# Mutational analysis of a nanobody against a Cytophagales carrier domain-containing protein

The target is a carrier domain-containing protein from Cytophagales.

Target sequence: MITHKTNSLRQNIAQLIQQQKGIRTSRILTQSFEQLGFDLVDLIDIILAVEHKFEVTIPDEVPLNSVDDFVSFIKGEGAAAPLAVH

Starting nanobody, numbered sequentially along the chain: QVQLQESGGGLEQPGGSLRLSCATSGVSSNALRVGWYRQAPGKQRELVATFNYYGRIKYADFVEGRFTISRDNAKNTVYLQMNGLRPEDTAVYYCHARGLSSENFRLRSYWGQGTQVTVSS

Predicted complex (target, then binder):
């Protein structure tokens, strides 16, 4: 079991959200976006940043309530192709 | 409530032009993307052109500079100017809006009923 790679992805997404919103990653990793006080524009910014960085398109009806929801989606997309470049 | 209504489709000759319009209502400034898709018989629906929330435009490769997306925010209308039409552009063209629900943090797509574009020699 390689929990380091999942933790790396989770940390990378949390850092991306911190860069967008200025909230410490410790809060992002432990609280939902509702608990963090994010509005719809905050979520749009995060979605666009994630889609750009990981070269994905998030489909309809995927829950996006926390960093872990983004992690789950990215893992399901087989992000190995973007990672092969770096 | 989100509503999308396309108009401007029709029959054209190869090399001709059409301008599609999409009247939008309920599509707030919070839409992630608004734009155009198309579906030819027996094919999957495919992207043609979109604006994102910040006005950045994306075109499918097959557009090859022939189509131009634009919008008039005062009229809540998105346009697709189609020049240099080819028979392979024959499809139903759909207006599409994608945004977040205010009640939950999930993306939703909203589709118009479509407008038929037919290009024949």
């Amino acid at each position: 079991m390689i929990t380091h790679k999942t933790n790396s992805l989770r940390q990378n997404i949390a850092q991306l959200i911190q860069q967008q919103k200025g909230i410490r990653t410790s809060r992002i990793l432990t609280q939902s976006f509702e608990q963090l006080g994010f509005d719809l524009v905050d979520l749009i910014d995060i979605i666009l940043a994630v889609e750009h960085k990981f070269e994905v398109t998030i489909p309809d009806e995927v829950p996006l309530n926390s960093v872990d929801d983004f992690v789950s989606f990215i893992k399901g997309e087989g992000a190995a192709a973007p990672l092969a470049v770096h | 409530q989100v509503q999308l209504q396309e108009s401007g489709g029709g029959l054209e000759q190869p090399g001709g032009s059409l301008r599609l319009s999409c009247a939008t209502s309920g599509v707030s400034s919070n839409a992630l993307r608004v734009g155009w898709y198309r579906q030819a018989p027996g094919k999957q629906r495919e992207l043609v052109a979109t604006f994102n929330y910040y006005g950045r435009i994306k075109y499918a490769d097959f557009v090859e500079g022939r189509f131009t997306i634009s919008r008039d925010n005062a009229k809540n209308t998105v346009y697709l100017q189609m020049n240099g039409l080819r028979p392979e552009d024959t499809a139903v063209y759909y207006c599409h809006a994608r945004g977040l629900s205010s009640e939950n943090f999930r993306l939703r797509s909203y589709w118009g009923q479509g407008t038929q574009v037919t290009v024949s020699s």

All structures and binding outcomes described here are computed predictions, not laboratory measurements.

## 1. L100H and S101D

The predicted outcome of L100H with S101D is a large loss of binding relative to the starting nanobody, which remains the reference. In CDR3, Leu100 rests against target Leu40, Leu43 and Ile47, while Ser101 only grazes Leu40. The mutant cannot be placed reliably on the target. Polar side chains plausibly suit this hydrocarbon surface poorly, although the two effects cannot be separated.

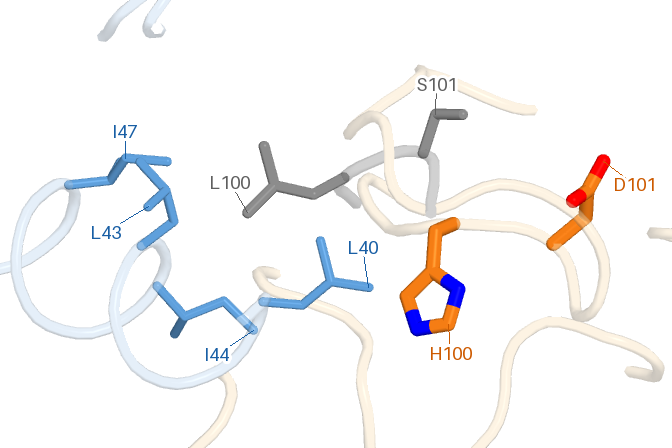
L100H and S101D laid onto the reference pose, with old side chains gray, new ones orange, and target Leu40, Leu43, Ile44 and Ile47 blue. Dashes in these pictures mark polar contacts in a single prediction; the description keeps to bonds found in a majority of the models.

## 2. L107M

Taken on its own, L107M is predicted to disfavor binding and is discarded. Leu107 in CDR3 lies against target Ile47, Ile58 and Leu64, and its backbone hydrogen-bonds to that of Glu61. Methionine preserves the bond and the Leu64 contact but loses the isoleucines, suggesting that a branched side chain fills this site better.

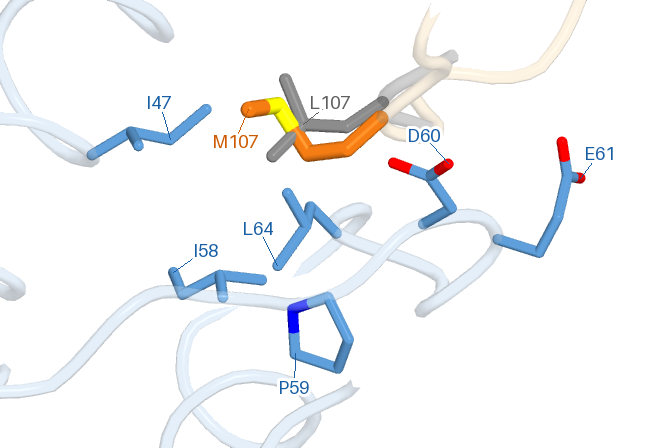
L107M beside target Ile47, Ile58, Glu61 and Leu64.

## 3. S102W and R108V

The S102W and R108V mutations together boost predicted affinity, and this design becomes the reference. In CDR3, Ser102 scarcely reaches target Leu40, whereas tryptophan lies against both Asp39 and Leu40. Val108 gives up the arginine's salt bridge to target Glu61 and only brushes Asp60 and Glu61.

Nearby, binder Phe105 exchanges target Leu40 for Glu34, and binder Leu100 loses target Ile47. The surface buried by the indole ring may outweigh the lost salt bridge, but neither mutation is tested alone.

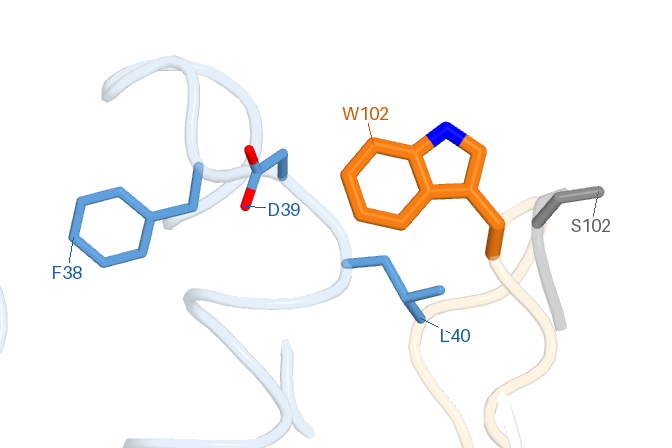
S102W beside target Phe38, Asp39 and Leu40.

## 4. L100K and V108K

Against the reference, L100K with V108K is predicted to be far weaker and is not retained. Binder Leu100 covers target Leu40 and Leu43, while binder Val108 makes little contact, and the mutant has no dependable pose. Since position 108 previously accommodated a positive charge, the likelier cause is lysine at 100, facing leucines that cannot compensate for its lost hydration.

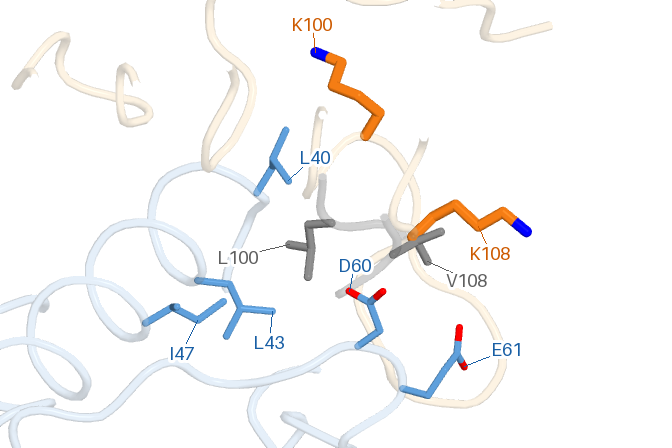
L100K and V108K laid onto the reference pose, with target Leu40, Leu43, Asp60 and Glu61.

## 5. N52D

In a word, the prediction for N52D is neutral, and the reference stands. Asn52 in CDR2 makes only glancing contact with target Leu48, as does the similarly sized aspartate. The new charge probably stays exposed enough to cost little.

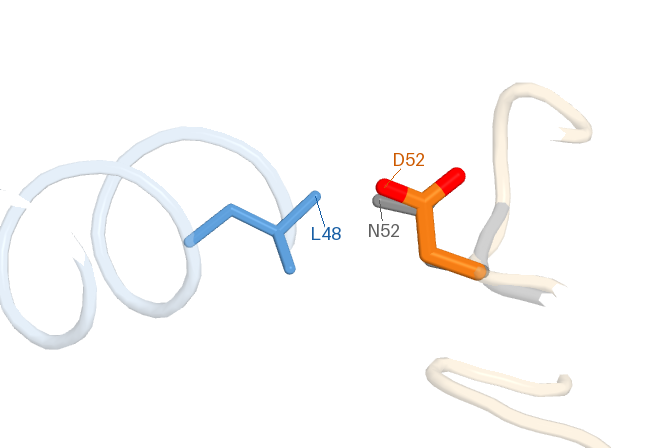
N52D beside target Leu48.

## 6. N30Y

The computed outcome of N30Y is no real change in binding, so asparagine is kept. Either side chain at this CDR1 position rests on target Leu40. The larger aromatic ring finds no additional partner, which may be why it brings no advantage.

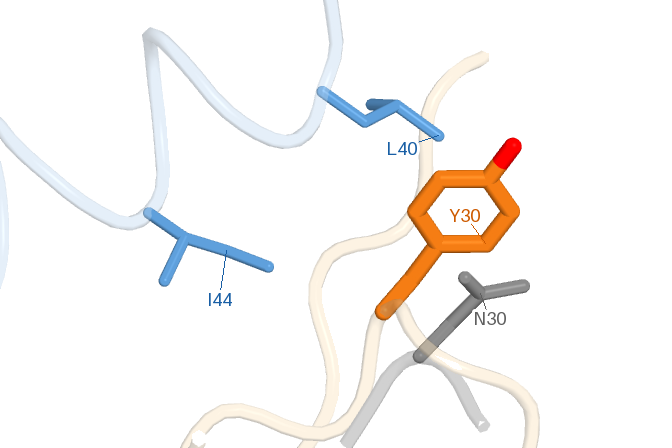
N30Y beside target Leu40 and Ile44.

## 7. L107V

By itself, L107V is predicted to disfavor binding strongly and is rejected. Valine keeps the backbone hydrogen bond to target Glu61 but loses the leucine's packing against Ile47, Ile58 and Leu64. Binder Arg98 also switches its salt bridge from target Asp60 to Glu51. Hydrophobicity alone seems insufficient here: valine, shorter by one carbon, probably cannot reach into the site.

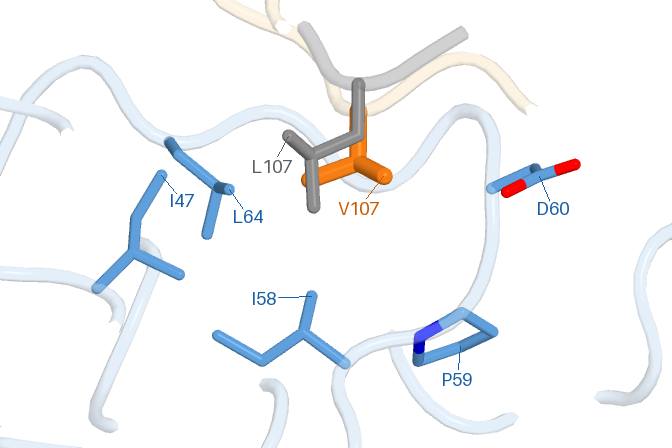
L107V beside target Ile47, Ile58, Asp60 and Leu64.

## 8. R98K

The R98K mutation raises modelled affinity and is carried forward in the new reference. At the base of CDR3, Arg98 hydrogen-bonds to the backbone of target Ile58, forms a salt bridge with Asp60 and leans on Pro59. Lysine retains the polar interactions without the Pro59 contact. Its smaller charged group may fit more comfortably, but the contacts alone do not explain the gain.

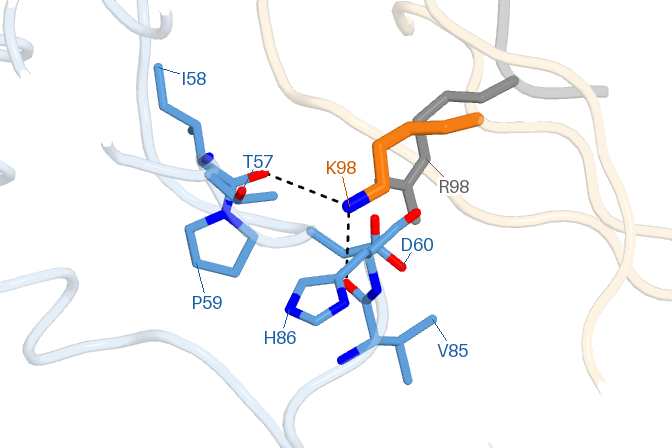
R98K beside target Thr57, Ile58, Pro59 and Asp60.

## 9. F105M

Compared with the reference, F105M is equivalent in predicted binding and is not adopted. Like the CDR3 phenylalanine, methionine contacts target Leu43 and Asn65 and pairs its backbone with Leu64, although it misses Glu34. Binder Trp102 also loses target Leu43, and binder Leu107 loses target Leu64. An aromatic ring thus appears dispensable when a sizeable nonpolar side chain and the backbone pairing remain.

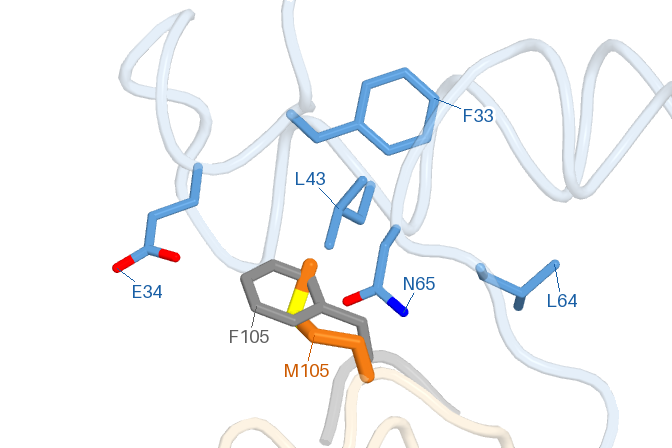
F105M beside target Glu34, Leu43, Leu64 and Asn65.

## 10. R106Q

The predicted effect of R106Q is best summarized as neutral, leaving the reference unchanged. Arg106 in CDR3 lies along target Glu61 and Pro63 and donates a hydrogen bond to the Glu61 backbone. Glutamine lacks that bond and settles against target Glu61 and Val62, implying that the arginine's particular contacts are replaceable.

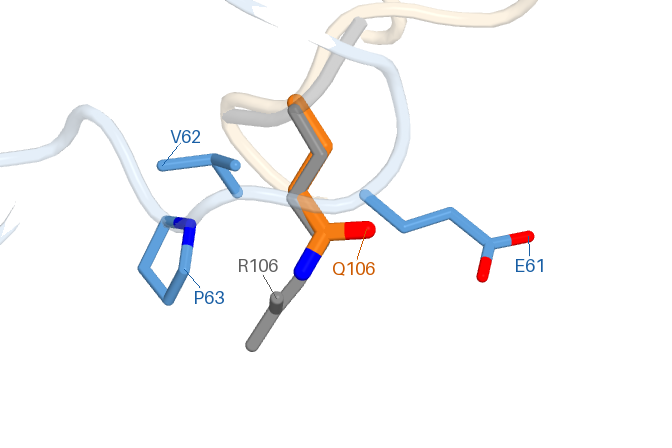
R106Q beside target Glu61, Val62 and Pro63.

## 11. L32N

The modelled outcome of L32N is a large loss of binding, and leucine is kept. Leu32 in CDR1 sits on a helical patch formed by target Ile44, Ile47 and Leu48. With asparagine, no reliable binding arrangement emerges. The amide is close to leucine in shape, but it presumably finds no hydrogen-bond partners among these aliphatic side chains.

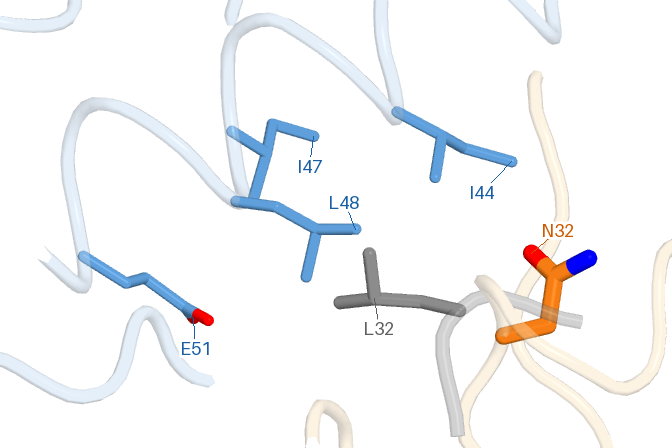
L32N beside target Ile44, Ile47, Leu48 and Glu51.

## 12. R106Q and L107M

Taken together, R106Q and L107M are predicted to disfavor binding severely and are discarded. Gln106 again loses the hydrogen bond to target Glu61. Met107 keeps its backbone bond and target Ile58, but trades Leu64 for Ile47. Binder Leu100 regains target Ile47, while binder Asn30 and Trp102 release target Leu40 and Leu43, respectively.

The single mutations point to methionine as the main liability. The greater loss than in design 2 could reflect either the pairing or the changed reference.

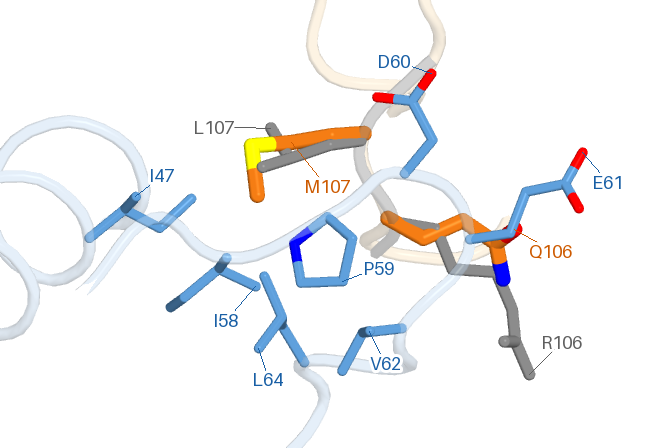
R106Q and L107M beside target Ile47, Ile58, Glu61, Val62 and Leu64.

## 13. N30Y

The N30Y mutation, now in the Lys98 background, leaves predicted affinity essentially intact and is not adopted. Tyrosine contacts target Val41 in place of the asparagine's Leu40, and binder Trp102 loses target Leu43. A ring that takes different partners in designs 6 and 13 without benefit suggests a peripheral position.

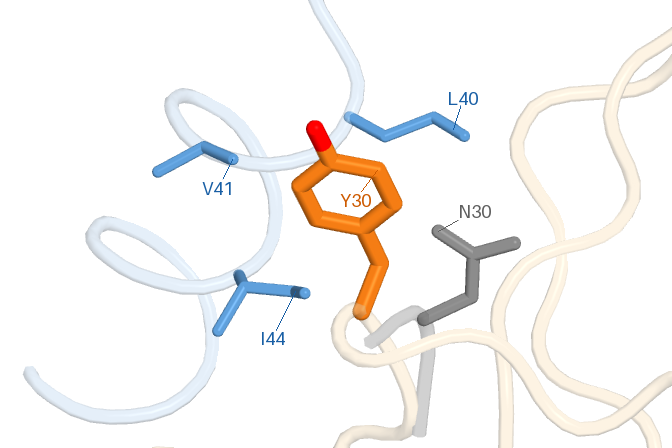
N30Y beside target Leu40, Val41 and Ile44.

## 14. S28I and R106Q

Relative to the reference, S28I with R106Q is computed to bind equivalently, and neither is retained. Position 28 in CDR1 has no persistent target contact as serine or isoleucine, so the added hydrophobic bulk probably goes unused. Gln106 again exchanges target Pro63 for Val62 and forgoes the hydrogen bond to Glu61.

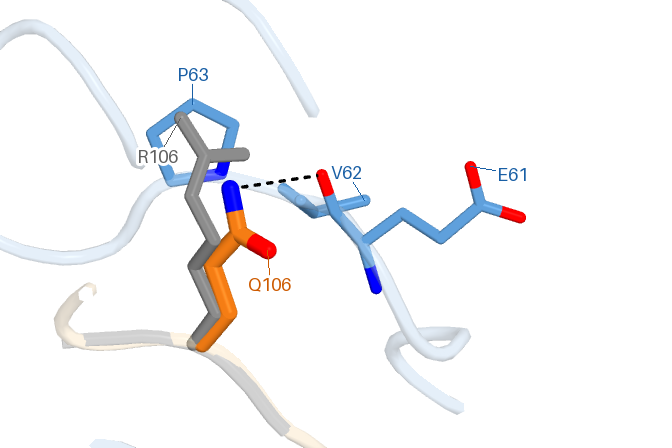
R106Q with target Glu61, Val62 and Pro63.

## 15. Y53R and R106Q

In a word, predicted binding for Y53R with R106Q is worse, and the reference stands. Tyr53 in CDR2 rests on target Ile44. Arginine keeps that contact, adds Leu48 and forms a salt bridge with Asp45, while binder Gln106 behaves as before. Elsewhere, binder Arg56 gains a hydrogen bond to target His52 and binder Leu100 reaches target Ile47, but binder Asn30 and Leu107 lose target Leu40 and Leu64, respectively.

Because R106Q alone is neutral, Y53R is the probable cause. The new salt bridge may not repay the cost of placing a charge beside nonpolar residues.

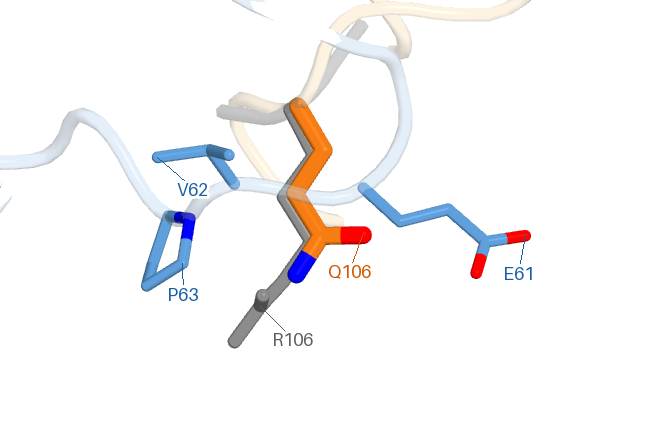
R106Q near target Glu61, Val62 and Pro63.

## 16. L100D

The predicted outcome of L100D is a large loss of binding, and the mutation is rejected. Where leucine covers target Leu40 and Leu43, aspartate only skims Leu40, and the nanobody shifts. Binder Lys58, Lys98 and Leu107 gain contacts with target Thr57, Asp60 and Leu43, respectively, while binder Asn30, Tyr54 and Phe105 lose packing against target Leu40, Asp45 and Glu34.

This design isolates position 100. Together with the histidine and lysine designs, it suggests that the patch disfavors polar side chains whatever their charge.

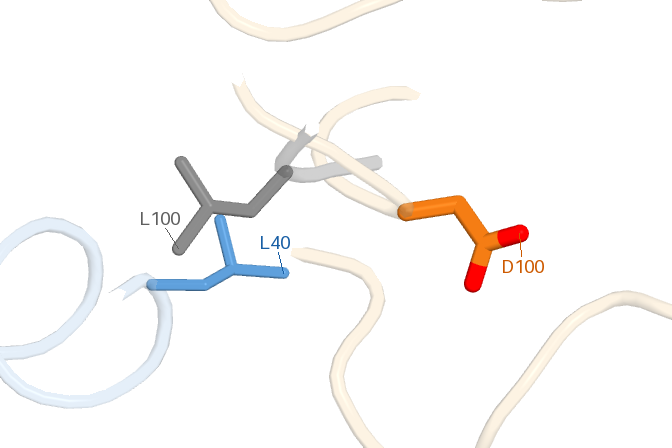
L100D beside target Leu40, with the reference binder laid onto the new pose.

## 17. Y53P

On its own, Y53P is expected to disfavor binding and is set aside. Proline contacts target Leu48 instead of the tyrosine's Ile44, and neighboring binder Tyr54 loses its packing against target Asp45. The short, rigid residue may both uncover Ile44 and distort CDR2.

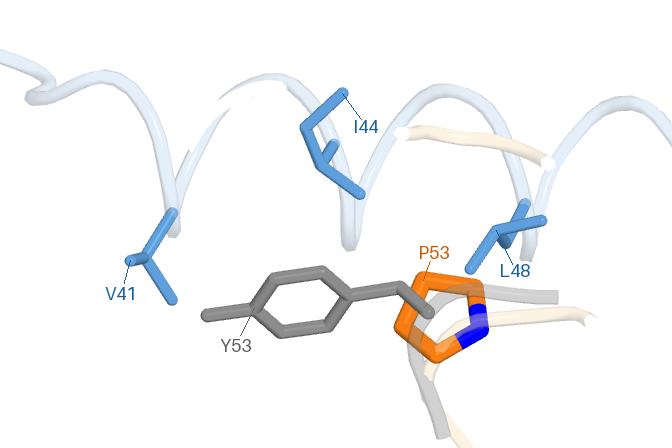
Y53P beside target Val41, Ile44 and Leu48.

## The final design and the target's preferences

The best design is design 8, which carries R98K, S102W and R108V. It is predicted to bind far better than the starting nanobody, with moderate confidence in the modelled interface.

Final sequence: QVQLQESGGGLEQPGGSLRLSCATSGVSSNALRVGWYRQAPGKQRELVATFNYYGRIKYADFVEGRFTISRDNAKNTVYLQMNGLRPEDTAVYYCHAKGLSWENFRLVSYWGQGTQVTVSS

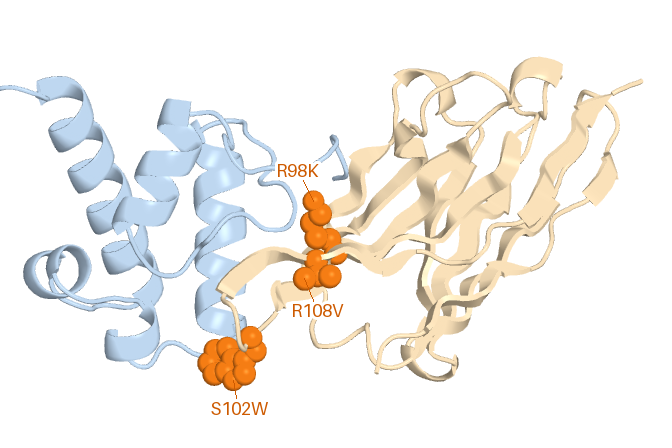
The final complex, with the target pale blue, the binder pale orange and the side chains changed by R98K, S102W and R108V as orange spheres.

The predictions favor an interface built on three binder leucines: Leu32 against target Ile44, Ile47 and Leu48; Leu100 against target Leu40 and Leu43; and Leu107 against target Ile58 and Leu64. Binder Trp102 extends the coverage to target Phe38 and Asp39, although its benefit is seen only together with Val108. Binder position 105 accepts phenylalanine or methionine, and position 53 prefers tyrosine to arginine or proline.

Polar interactions surround this core. Lysine is favored over arginine at binder position 98, opposite target Asp60, and the backbones of binder residues 105 and 107 pair with target Leu64 and Glu61. Binder Arg33, Tyr54 and Ser109 engage target Glu51, Asp45 and Asp60, respectively, though their importance is untested. The mutations tried at binder positions 28, 30, 52 and 106 offer no predicted gain. Above all, the predictions argue against polar or charged residues at binder positions 32 and 100, and against a shorter or unbranched side chain at 107.